The target is a PaaI family thioesterase from Peptostreptococcaceae. The site recognized by the binder, an antibody Fv, lies mainly on β-strands and their connecting loops.

Target sequence: MEKLDIIDKVNYKKMMEHRNSLTGFAKDIGIKITAISKGYAKGEIDINESHLNPGNSVHGGCIFTLADTVGGTAAWSRGNYVVTTSSNITYLNPAIESKKLTAIAKEIKFGKKVLVYEVDIWDDSERLIAKVTNSYYNIEKKVDL

Starting Fv: VH: QVQLQESGPGLVKPSETLSLTCTVSGFSIRDSDLHWVRQAPGKGLEWLGVIQAGEVTIYNTPFTSRLTISVDTSKNQFSLKLSSVTAADTAVYYCAREFIDTLLHWGQGTLVTVSS VL: EIVLTQSPDFQSVTPKEKVTITCRASQSVKRNLHWYQQKPDQSPKLLIKHASTLQSGIPSRFSGSGSGTDFTLTINSLEAEDAATYYCQQHDDYPLTFGQGTKLEIK

The predicted pose of the binder on its target:
């Protein structure tokens, strides 16, 4: 019954450890998931020189990757892997001299196939760097823990 | 405007359960990481635990068998229960709201005395 | 568990002097180290966040520095209202931990 209990209950601590152990672009740039709950995730990135654009603010693609990764993890909290189908990102303030960015994702819609999450990006000076709305598609594959 | 307020009995008998409620306003429990911290008289701050987004709890190691943090989202409240209390559990108890990895907003604190 | 050790435990200081309080972590906490002020019979108040960022509404005589394991809180030109207990706190890993506190008294 132990394996069925694990499958029937989402263990968010294990899901976070699993997400943070995966190789790939998000890990390579230093994104870490710091919290997962049902329909919710938080993640962060410590900023270094490689994250900057030529104008010395955090690259918009780095901000997008943080938002997409954390939003997708919030979708995982519902039990299945997902793929991004659309994204709208609004960059509200330049991340100049930001030392850390924090993404907070919350569920807007939990549909059978389509999941929608809003992600806010903050820096360590409490500036709201970006607001993001991402749509994800449920590929009907359980997050294997 | 963010506010937090602790409430509950100020006196608890040994071996019984300490029960406190934190009533919040100006934010949603479902969007927040909410903490309990205590301070024994004349002593330092001791982190007890957190409830993340109203669902996931993490407890400090000494309290894992005695501590329960729970929520009532319809009342904008989260609660602490600490079982089998002793005089060592006499403290001021604070609820706090995390913002960007800091404990930014704190309640006033409430003193709980464990005495016969 | 990450242990935070503050120094000194207690200091009696003259107004207008510079005060330095240190916090050493048992392992790297990166910049996830914060400083709180607690006056008698009051809740803790956030002073410095993320090692060196001054919280809104805190006087500029307060500053923080450091990263990794060694951190410093500095009060330039101490004022009488700065008599309080000061705590460092890390948010790099659970459980969250506080330093044991540094009590400042004004002569």
């Amino acid at each position: 019954m132990e394996k069925l209990d694990i499958i029937d209950k989402v263990n968010y601590k294990k899901m976070m450890e699993h997400r943070n152990s995966l190789t790939g672009f998000a890990k390579d740039i230093g994104i870490k998931i710091t919290a997962i709950s049902k329909g919710y995730a938080k993640g962060e990135i410590d900023i270094n020189e490689s994250h900057l654009n030529p104008g010395n603010s955090v690259h918009g693609g780095c901000i997008f990757t943080l938002a997409d990764t954390v939003g997708g993890t919030a979708a995982w909290s519902r039990g299945n892997y997902v793929v991004t189908t659309s994204s709208n990102i609004t960059y509200l303030n330049p991340a100049i001299e930001s030392k850390k960015l924090t993404a907070i994702a919350k569920e807007i819609k939990f549909g059978k196939k389509v999941l929608v999450y809003e992600v806010d990006i903050w820096d360590d000076s409490e500036r709201l760097i970006a607001k993001v709305t991402n749509s994800y598609y449920n590929i009907e594959k359980k997050v294997d823990l | 405007q963010v506010q937090l307020q602790e409430s509950g009995p100020g006196l608890v008998k040994p071996s019984e359960t300490l029960s406190l409620t934190c009533t919040v306003s100006g934010f949603s429990i479902r969007d927040s990481d909410l903490h309990w911290v205590r301070q024994a008289p004349g002593k330092g701050l001791e982190w007890l635990g957190v409830i993340q987004a109203g669902e996931v709890t993490i407890y400090n190691t000494p309290f894992t068998s005695r501590l329960t943090i729970s929520v009532d989202t319809s009342k904008n409240q989260f609660s602490l229960k600490l079982s089998s209390v002793t005089a060592a559990d006499t403290a001021v108890y604070y609820c706090a709201r995390e913002f960007i990895d800091t404990l930014l907003h704190w309640g006033q604190g409430t003193l709980v005395t464990v005495s016969s | 568990e990450i242990v935070l050790t503050q120094s000194p435990d207690f200091q009696s200081v003259t107004p207008k002097e510079k005060v330095t309080i240190t916090c050493r972590a048992s392992q790297s906490v990166k910049r996830n180290l914060h400083w709180y002020q607690q006056k008698p019979d009051q809740s803790p108040k956030l002073l410095i966040k993320h090692a060196s960022t001054l919280q809104s509404g805190i006087p500029s005589r307060f500053s923080g520095s450091g990263s990794g394991t060694d951190f410093t809180l500095t009060i330039n030109s101490l004022e009488a209202e700065d008599a309080a207990t000061y705590y460092c706190q890390q948010h790099d890993d659970y459980p969250l931990t506080f330093g044991q506190g540094t009590k400042l008294e004004i002569k």

The site mixes charged residues, including Lys42, Glu44, Lys100, Lys106 and Glu126, with Ser37 and the aromatic rings of Tyr12, Tyr40 and Trp122. Target residues have no prefix, while H: and L: mark the binder's heavy and light chains, each numbered sequentially. All structures and binding outcomes here are computed predictions, with no experimental measurement behind them. Each variant is built on and compared with the current lead, initially the starting Fv.

## Variant 1

The first changes are H:p.Asp101Leu in CDR-H3 and L:p.Asn32Gly in CDR-L1. H:Asp101 forms a salt bridge with Lys100 but lies near the like-charged Glu44, and L:Asn32 hydrogen-bonds to Lys100.

The variant comes out far behind in the prediction, with no reliable placement on the target. Removing both partners of Lys100 may cost more than is gained by relieving repulsion, although neither change can be blamed alone.

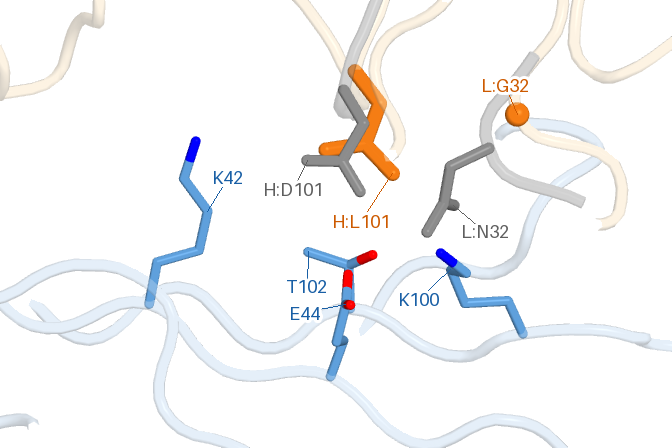
H:p.Asp101Leu and L:p.Asn32Gly near Lys42, Glu44, Lys100 and Thr102, with old side chains gray, new ones orange and target residues blue. These views use one predicted model apiece and draw its polar contacts as dashes; some don't hold up in repeat predictions, and the text doesn't count them.

## Variant 2

H:p.Phe99Tyr adds a hydroxyl to a CDR-H3 ring that rests against Trp122 and Glu126. Alongside it, L:p.Lys30Val removes a positive charge in CDR-L1 that lies close to Lys32.

The calculation strongly disfavors the pair and finds no dependable binding geometry. The hydroxyl might fit poorly, but its effect cannot be separated from that of the valine.

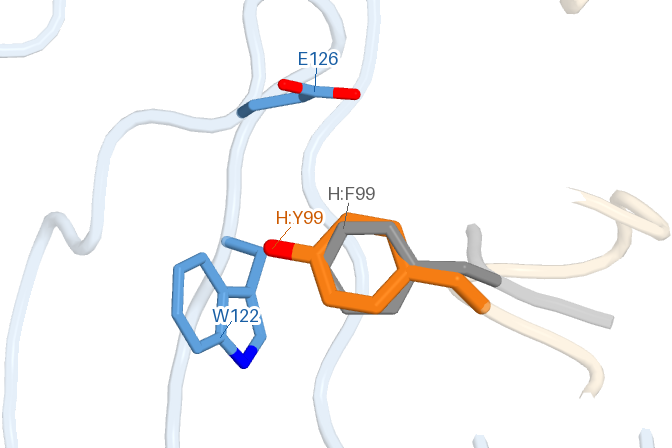
H:p.Phe99Tyr beside Trp122 and Glu126.

## Variant 3

In CDR-L2, L:p.Gln55Met replaces a polar amide that only grazes Glu126 with a nonpolar thioether.

This variant falls far behind in the prediction, and its position on the target is uncertain. So slight an original contact does not explain so large a loss.

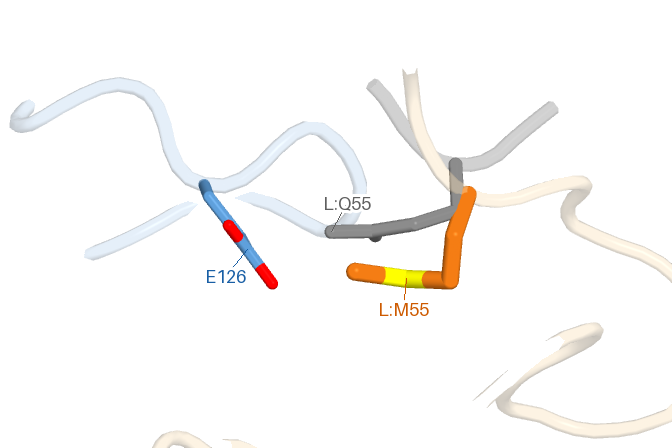
L:p.Gln55Met near Glu126.

## Variant 4

H:p.Ala53Ser adds a hydroxyl to a small CDR-H2 side chain that sits against Tyr40.

The change is heavily disfavored by the calculation. No trustworthy complex emerges, so any reason is tentative, but serine may have to shed water beside the ring without finding a hydrogen-bond partner.

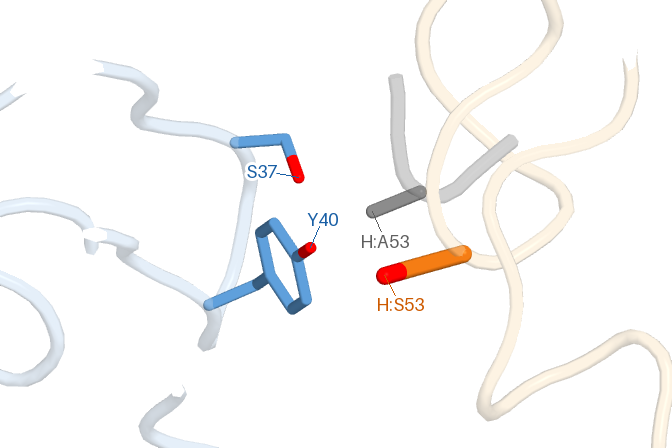
H:p.Ala53Ser with Ser37 and Tyr40.

## Variant 5

H:p.Leu104Lys introduces a positive charge in CDR-H3, where leucine makes only glancing contact with Glu126.

The variant comes out ahead in the prediction and becomes the current lead. H:Lys104 lies against Glu126 and forms a salt bridge with it. The longer side chain probably helps by bringing a complementary charge within reach of the carboxylate.

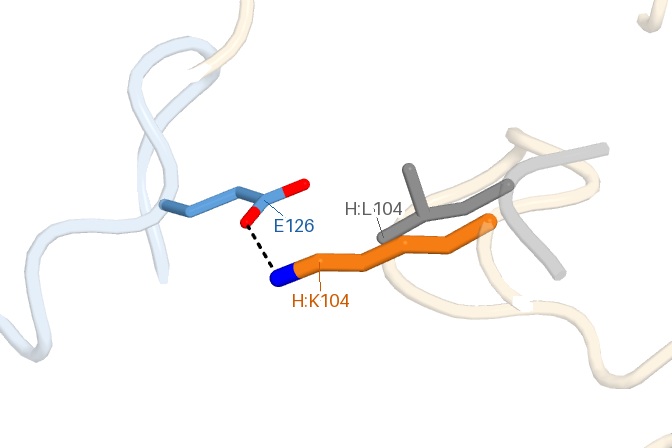
H:p.Leu104Lys beside Glu126.

## Variant 6

H:p.Asp31Asn neutralizes a CDR-H1 residue that touches Lys106 and forms a salt bridge with it. H:p.Phe99Val removes the ring that meets Trp122 and Glu126.

Together they are strongly disfavored by the calculation, which cannot place the Fv with confidence. The missing charge, the reduced nonpolar surface or both could be responsible.

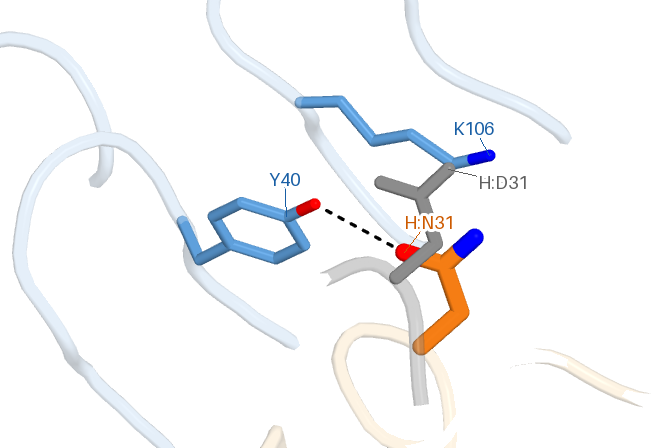
H:p.Asp31Asn near Tyr40 and Lys106.

## Variant 7

H:p.Asp33Glu lengthens a CDR-H1 acid that hydrogen-bonds to Tyr40 and pairs with Lys42. L:p.Lys30Ser removes a lysine that, in the current lead, lies near Lys32 and forms a salt bridge with Asp46.

The prediction is about level, and neither change is kept. H:Glu33 preserves both interactions, L:Ser30 has no steady partner, and H:Ile100 gains contact with Glu126. Losing a repulsion and an attraction together may roughly cancel out.

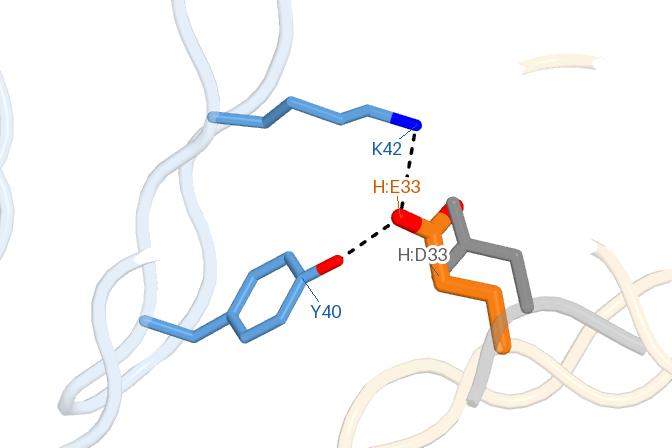
H:p.Asp33Glu with Tyr40 and Lys42.

## Variant 8

H:p.Asp101Ser removes the acid that pairs with Lys100 near Glu44. H:p.Lys104Leu restores the original leucine in place of the lysine paired with Glu126.

The variant roughly ties with the current lead, which stays. H:Ser101 only brushes Glu44, as H:Leu104 does Glu126. The Fv shifts, however, and Glu126 gains contact with H:Ile100 and a hydrogen bond from L:Gln55. These gains, with less repulsion at Glu44, may offset the lost salt bridges.

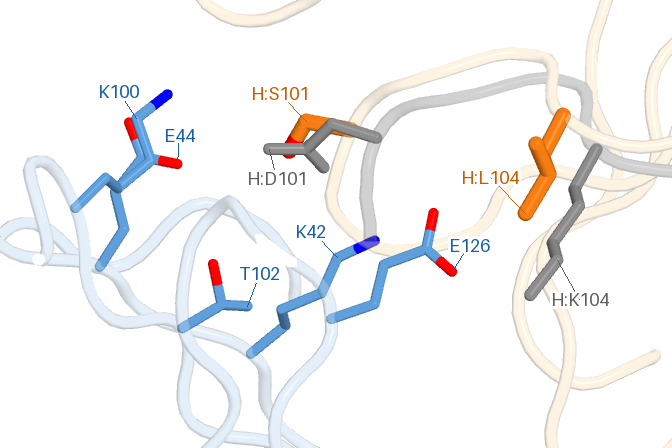
H:p.Asp101Ser and H:p.Lys104Leu with Lys42, Glu44, Lys100, Thr102 and Glu126.

## Variant 9

H:p.Glu98Ala trims away a CDR-H3 carboxylate that forms a salt bridge with Lys42.

The calculation shows no clear preference, so the glutamate is retained. Alanine makes no lasting target contact, but the Fv settles differently: a backbone hydrogen bond links H:Ile100 to Lys42, and L:Ser52 and L:Thr53 hydrogen-bond to Lys99. The level result may therefore reflect compensation for a useful interaction.

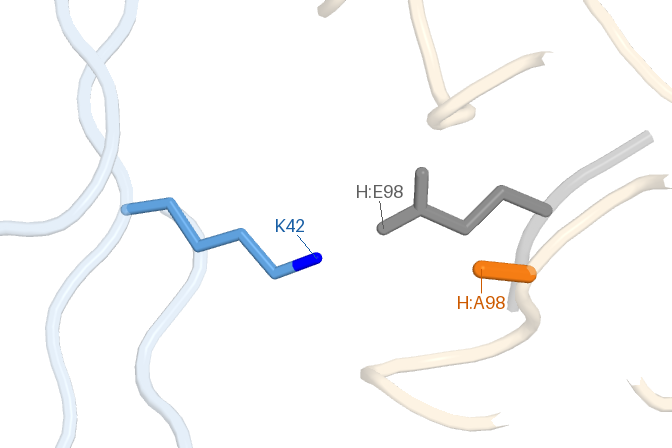
H:p.Glu98Ala near Lys42.

## Variant 10

H:p.Asp33Glu again extends the acid that meets Tyr40 and Lys42. This time it comes with L:p.Gln55His, at the position that grazes Glu126.

The pair comes out far ahead in the prediction, and both changes join H:Lys104 in the current lead. H:Glu33 keeps the same partners, and L:His55 remains at the fringe of Glu126. Elsewhere, H:Val56 gains a backbone hydrogen bond with Ser37, and H:Ile100 contacts Glu126.

The Fv may be better seated overall, since the changed residues' own contacts do not explain the gain. H:Glu33 gives a level result when paired with L:Ser30, and neither of the present changes is tested alone, so the credit belongs to the combination.

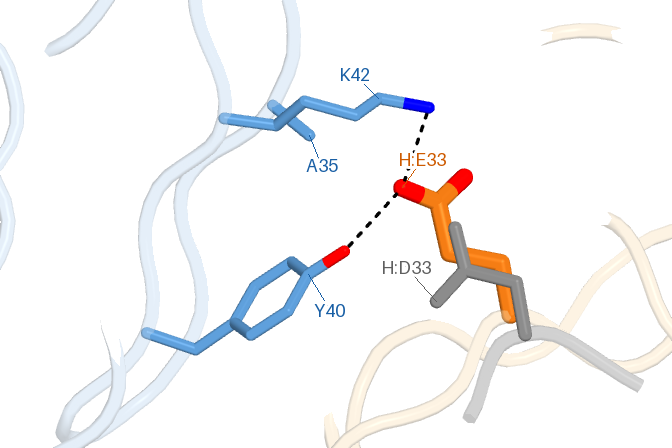
H:p.Asp33Glu with Ala35, Tyr40 and Lys42.

## Variant 11

H:p.Val56Trp puts a large indole in CDR-H2, where valine fits against Tyr12 and Ser37 and shares a backbone hydrogen bond with the latter.

The calculation strongly disfavors it. Tryptophan contacts Lys13 and Met16 instead, while H:Gln52 loses its backbone hydrogen bond with Ser37 and H:Glu55 loses contact with Lys38. The extra bulk appears to pull the loop out of its close fit.

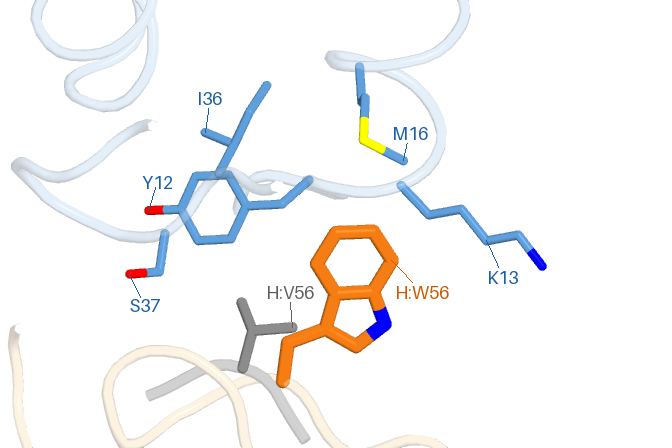
H:p.Val56Trp among Tyr12, Lys13, Met16, Ile36 and Ser37.

## Variant 12

H:p.Ala53Val enlarges the side chain against Tyr40. H:p.Asp101Asn neutralizes the acid near Glu44, which now pairs with both Lys42 and Lys100.

This variant comes out behind in the prediction. H:Val53 still touches Tyr40 and adds a backbone hydrogen bond with Ser37, but H:Gln52 and H:Val56 lose theirs, and H:Glu55 leaves Lys38. H:Asn101 trades the salt bridges for a hydrogen bond to Lys42. New contacts of H:Ile100 with Thr102 and L:His50 with Lys100 apparently fail to compensate, and either change could contribute to the loss.

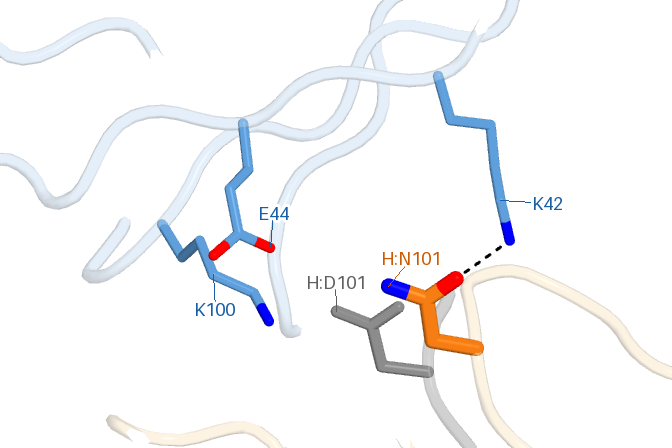
H:p.Asp101Asn near Lys42, Glu44 and Lys100.

## Variant 13

H:p.Gln52Trp replaces a CDR-H2 glutamine that shares a backbone hydrogen bond with Ser37.

The change is disfavored by the calculation. Tryptophan keeps that bond and adds contacts with Met16, Ala35 and Ile36. However, H:Val56 loses its bond with Ser37, and close packing is lost between H:Asp31 and Lys106 and between H:Glu55 and Lys38. The local gain seems to come at the expense of the surrounding fit.

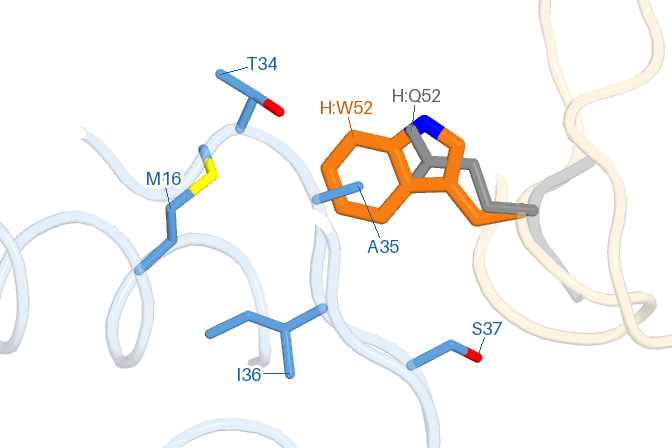
H:p.Gln52Trp with Met16, Thr34, Ala35, Ile36 and Ser37.

## Variant 14

H:p.Gln52Phe replaces the same partner of Ser37 with a smaller aromatic ring than tryptophan's.

The prediction puts it far behind the current lead. Phenylalanine rests against Ala35, and neither it nor H:Val56 has a backbone hydrogen bond with Ser37. Losing both bonds while making less nonpolar contact may explain why the setback exceeds that of tryptophan.

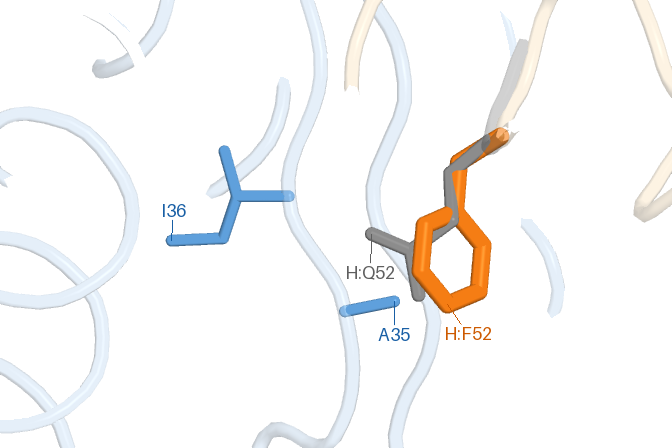
H:p.Gln52Phe beside Ala35 and Ile36.

## Variant 15

H:p.Phe99Asn and H:p.Ile100His make two neighboring CDR-H3 residues more polar. Both original side chains lie against Trp122 and Glu126.

The pair is strongly disfavored by the calculation. H:His100 keeps those contacts, but H:Asn99 finds no stable partner. H:Lys104 no longer lies against Glu126, nor H:Glu55 against Lys38, and H:Val56 loses its bond with Ser37. Weakening this hydrophobic patch plausibly loosens the wider interface, though the two effects are not separated.

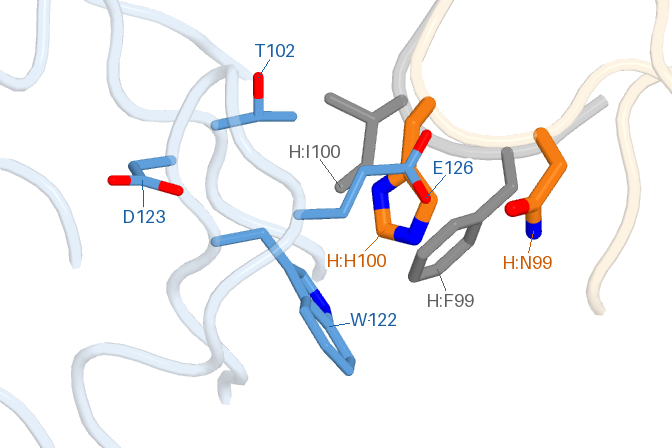
H:p.Phe99Asn and H:p.Ile100His with Thr102, Trp122, Asp123 and Glu126.

## The resulting design

Variant 10 is the best overall, carrying H:p.Asp33Glu, H:p.Leu104Lys and L:p.Gln55His. It comes out far ahead of the starting Fv in the prediction, with a confidently modelled interface.

Final Fv: VH: QVQLQESGPGLVKPSETLSLTCTVSGFSIRDSELHWVRQAPGKGLEWLGVIQAGEVTIYNTPFTSRLTISVDTSKNQFSLKLSSVTAADTAVYYCAREFIDTLKHWGQGTLVTVSS VL: EIVLTQSPDFQSVTPKEKVTITCRASQSVKRNLHWYQQKPDQSPKLLIKHASTLHSGIPSRFSGSGSGTDFTLTINSLEAEDAATYYCQQHDDYPLTFGQGTKLEIK

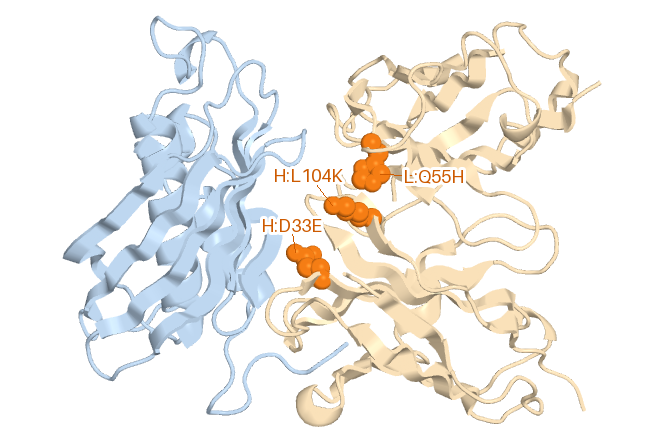
The final complex, with the target pale blue, the binder pale orange and side chains that differ from the start as orange spheres.

The predictions favor a binder that combines a hydrophobic patch with complementary charges. H:Phe99 and H:Ile100 cover Trp122 and Glu126, while H:Lys104 and the framework residue L:Lys49 pair with Glu126. Acids meet the target's lysines: H:Asp31 at Lys106, H:Glu33 and H:Glu98 at Lys42, and H:Asp101 at Lys42 and Lys100, with L:Asn32 also bonding to the latter. Some salt bridges appear replaceable when the Fv finds other contacts. H:Glu33 and L:His55 are favored as a pair.

In CDR-H2, the calculation prefers glutamine at H:52, alanine at H:53 against Tyr40, and valine at H:56 against Tyr12, with the backbone hydrogen bonds to Ser37 intact. It disfavors the aromatic replacements tried at H:52 and H:56, serine at H:53 and methionine at L:55. Every variant replacing H:Phe99 also falls far behind, though always with a second change. Above all, the predictions argue against adding bulk that gains local contact while displacing neighboring interactions.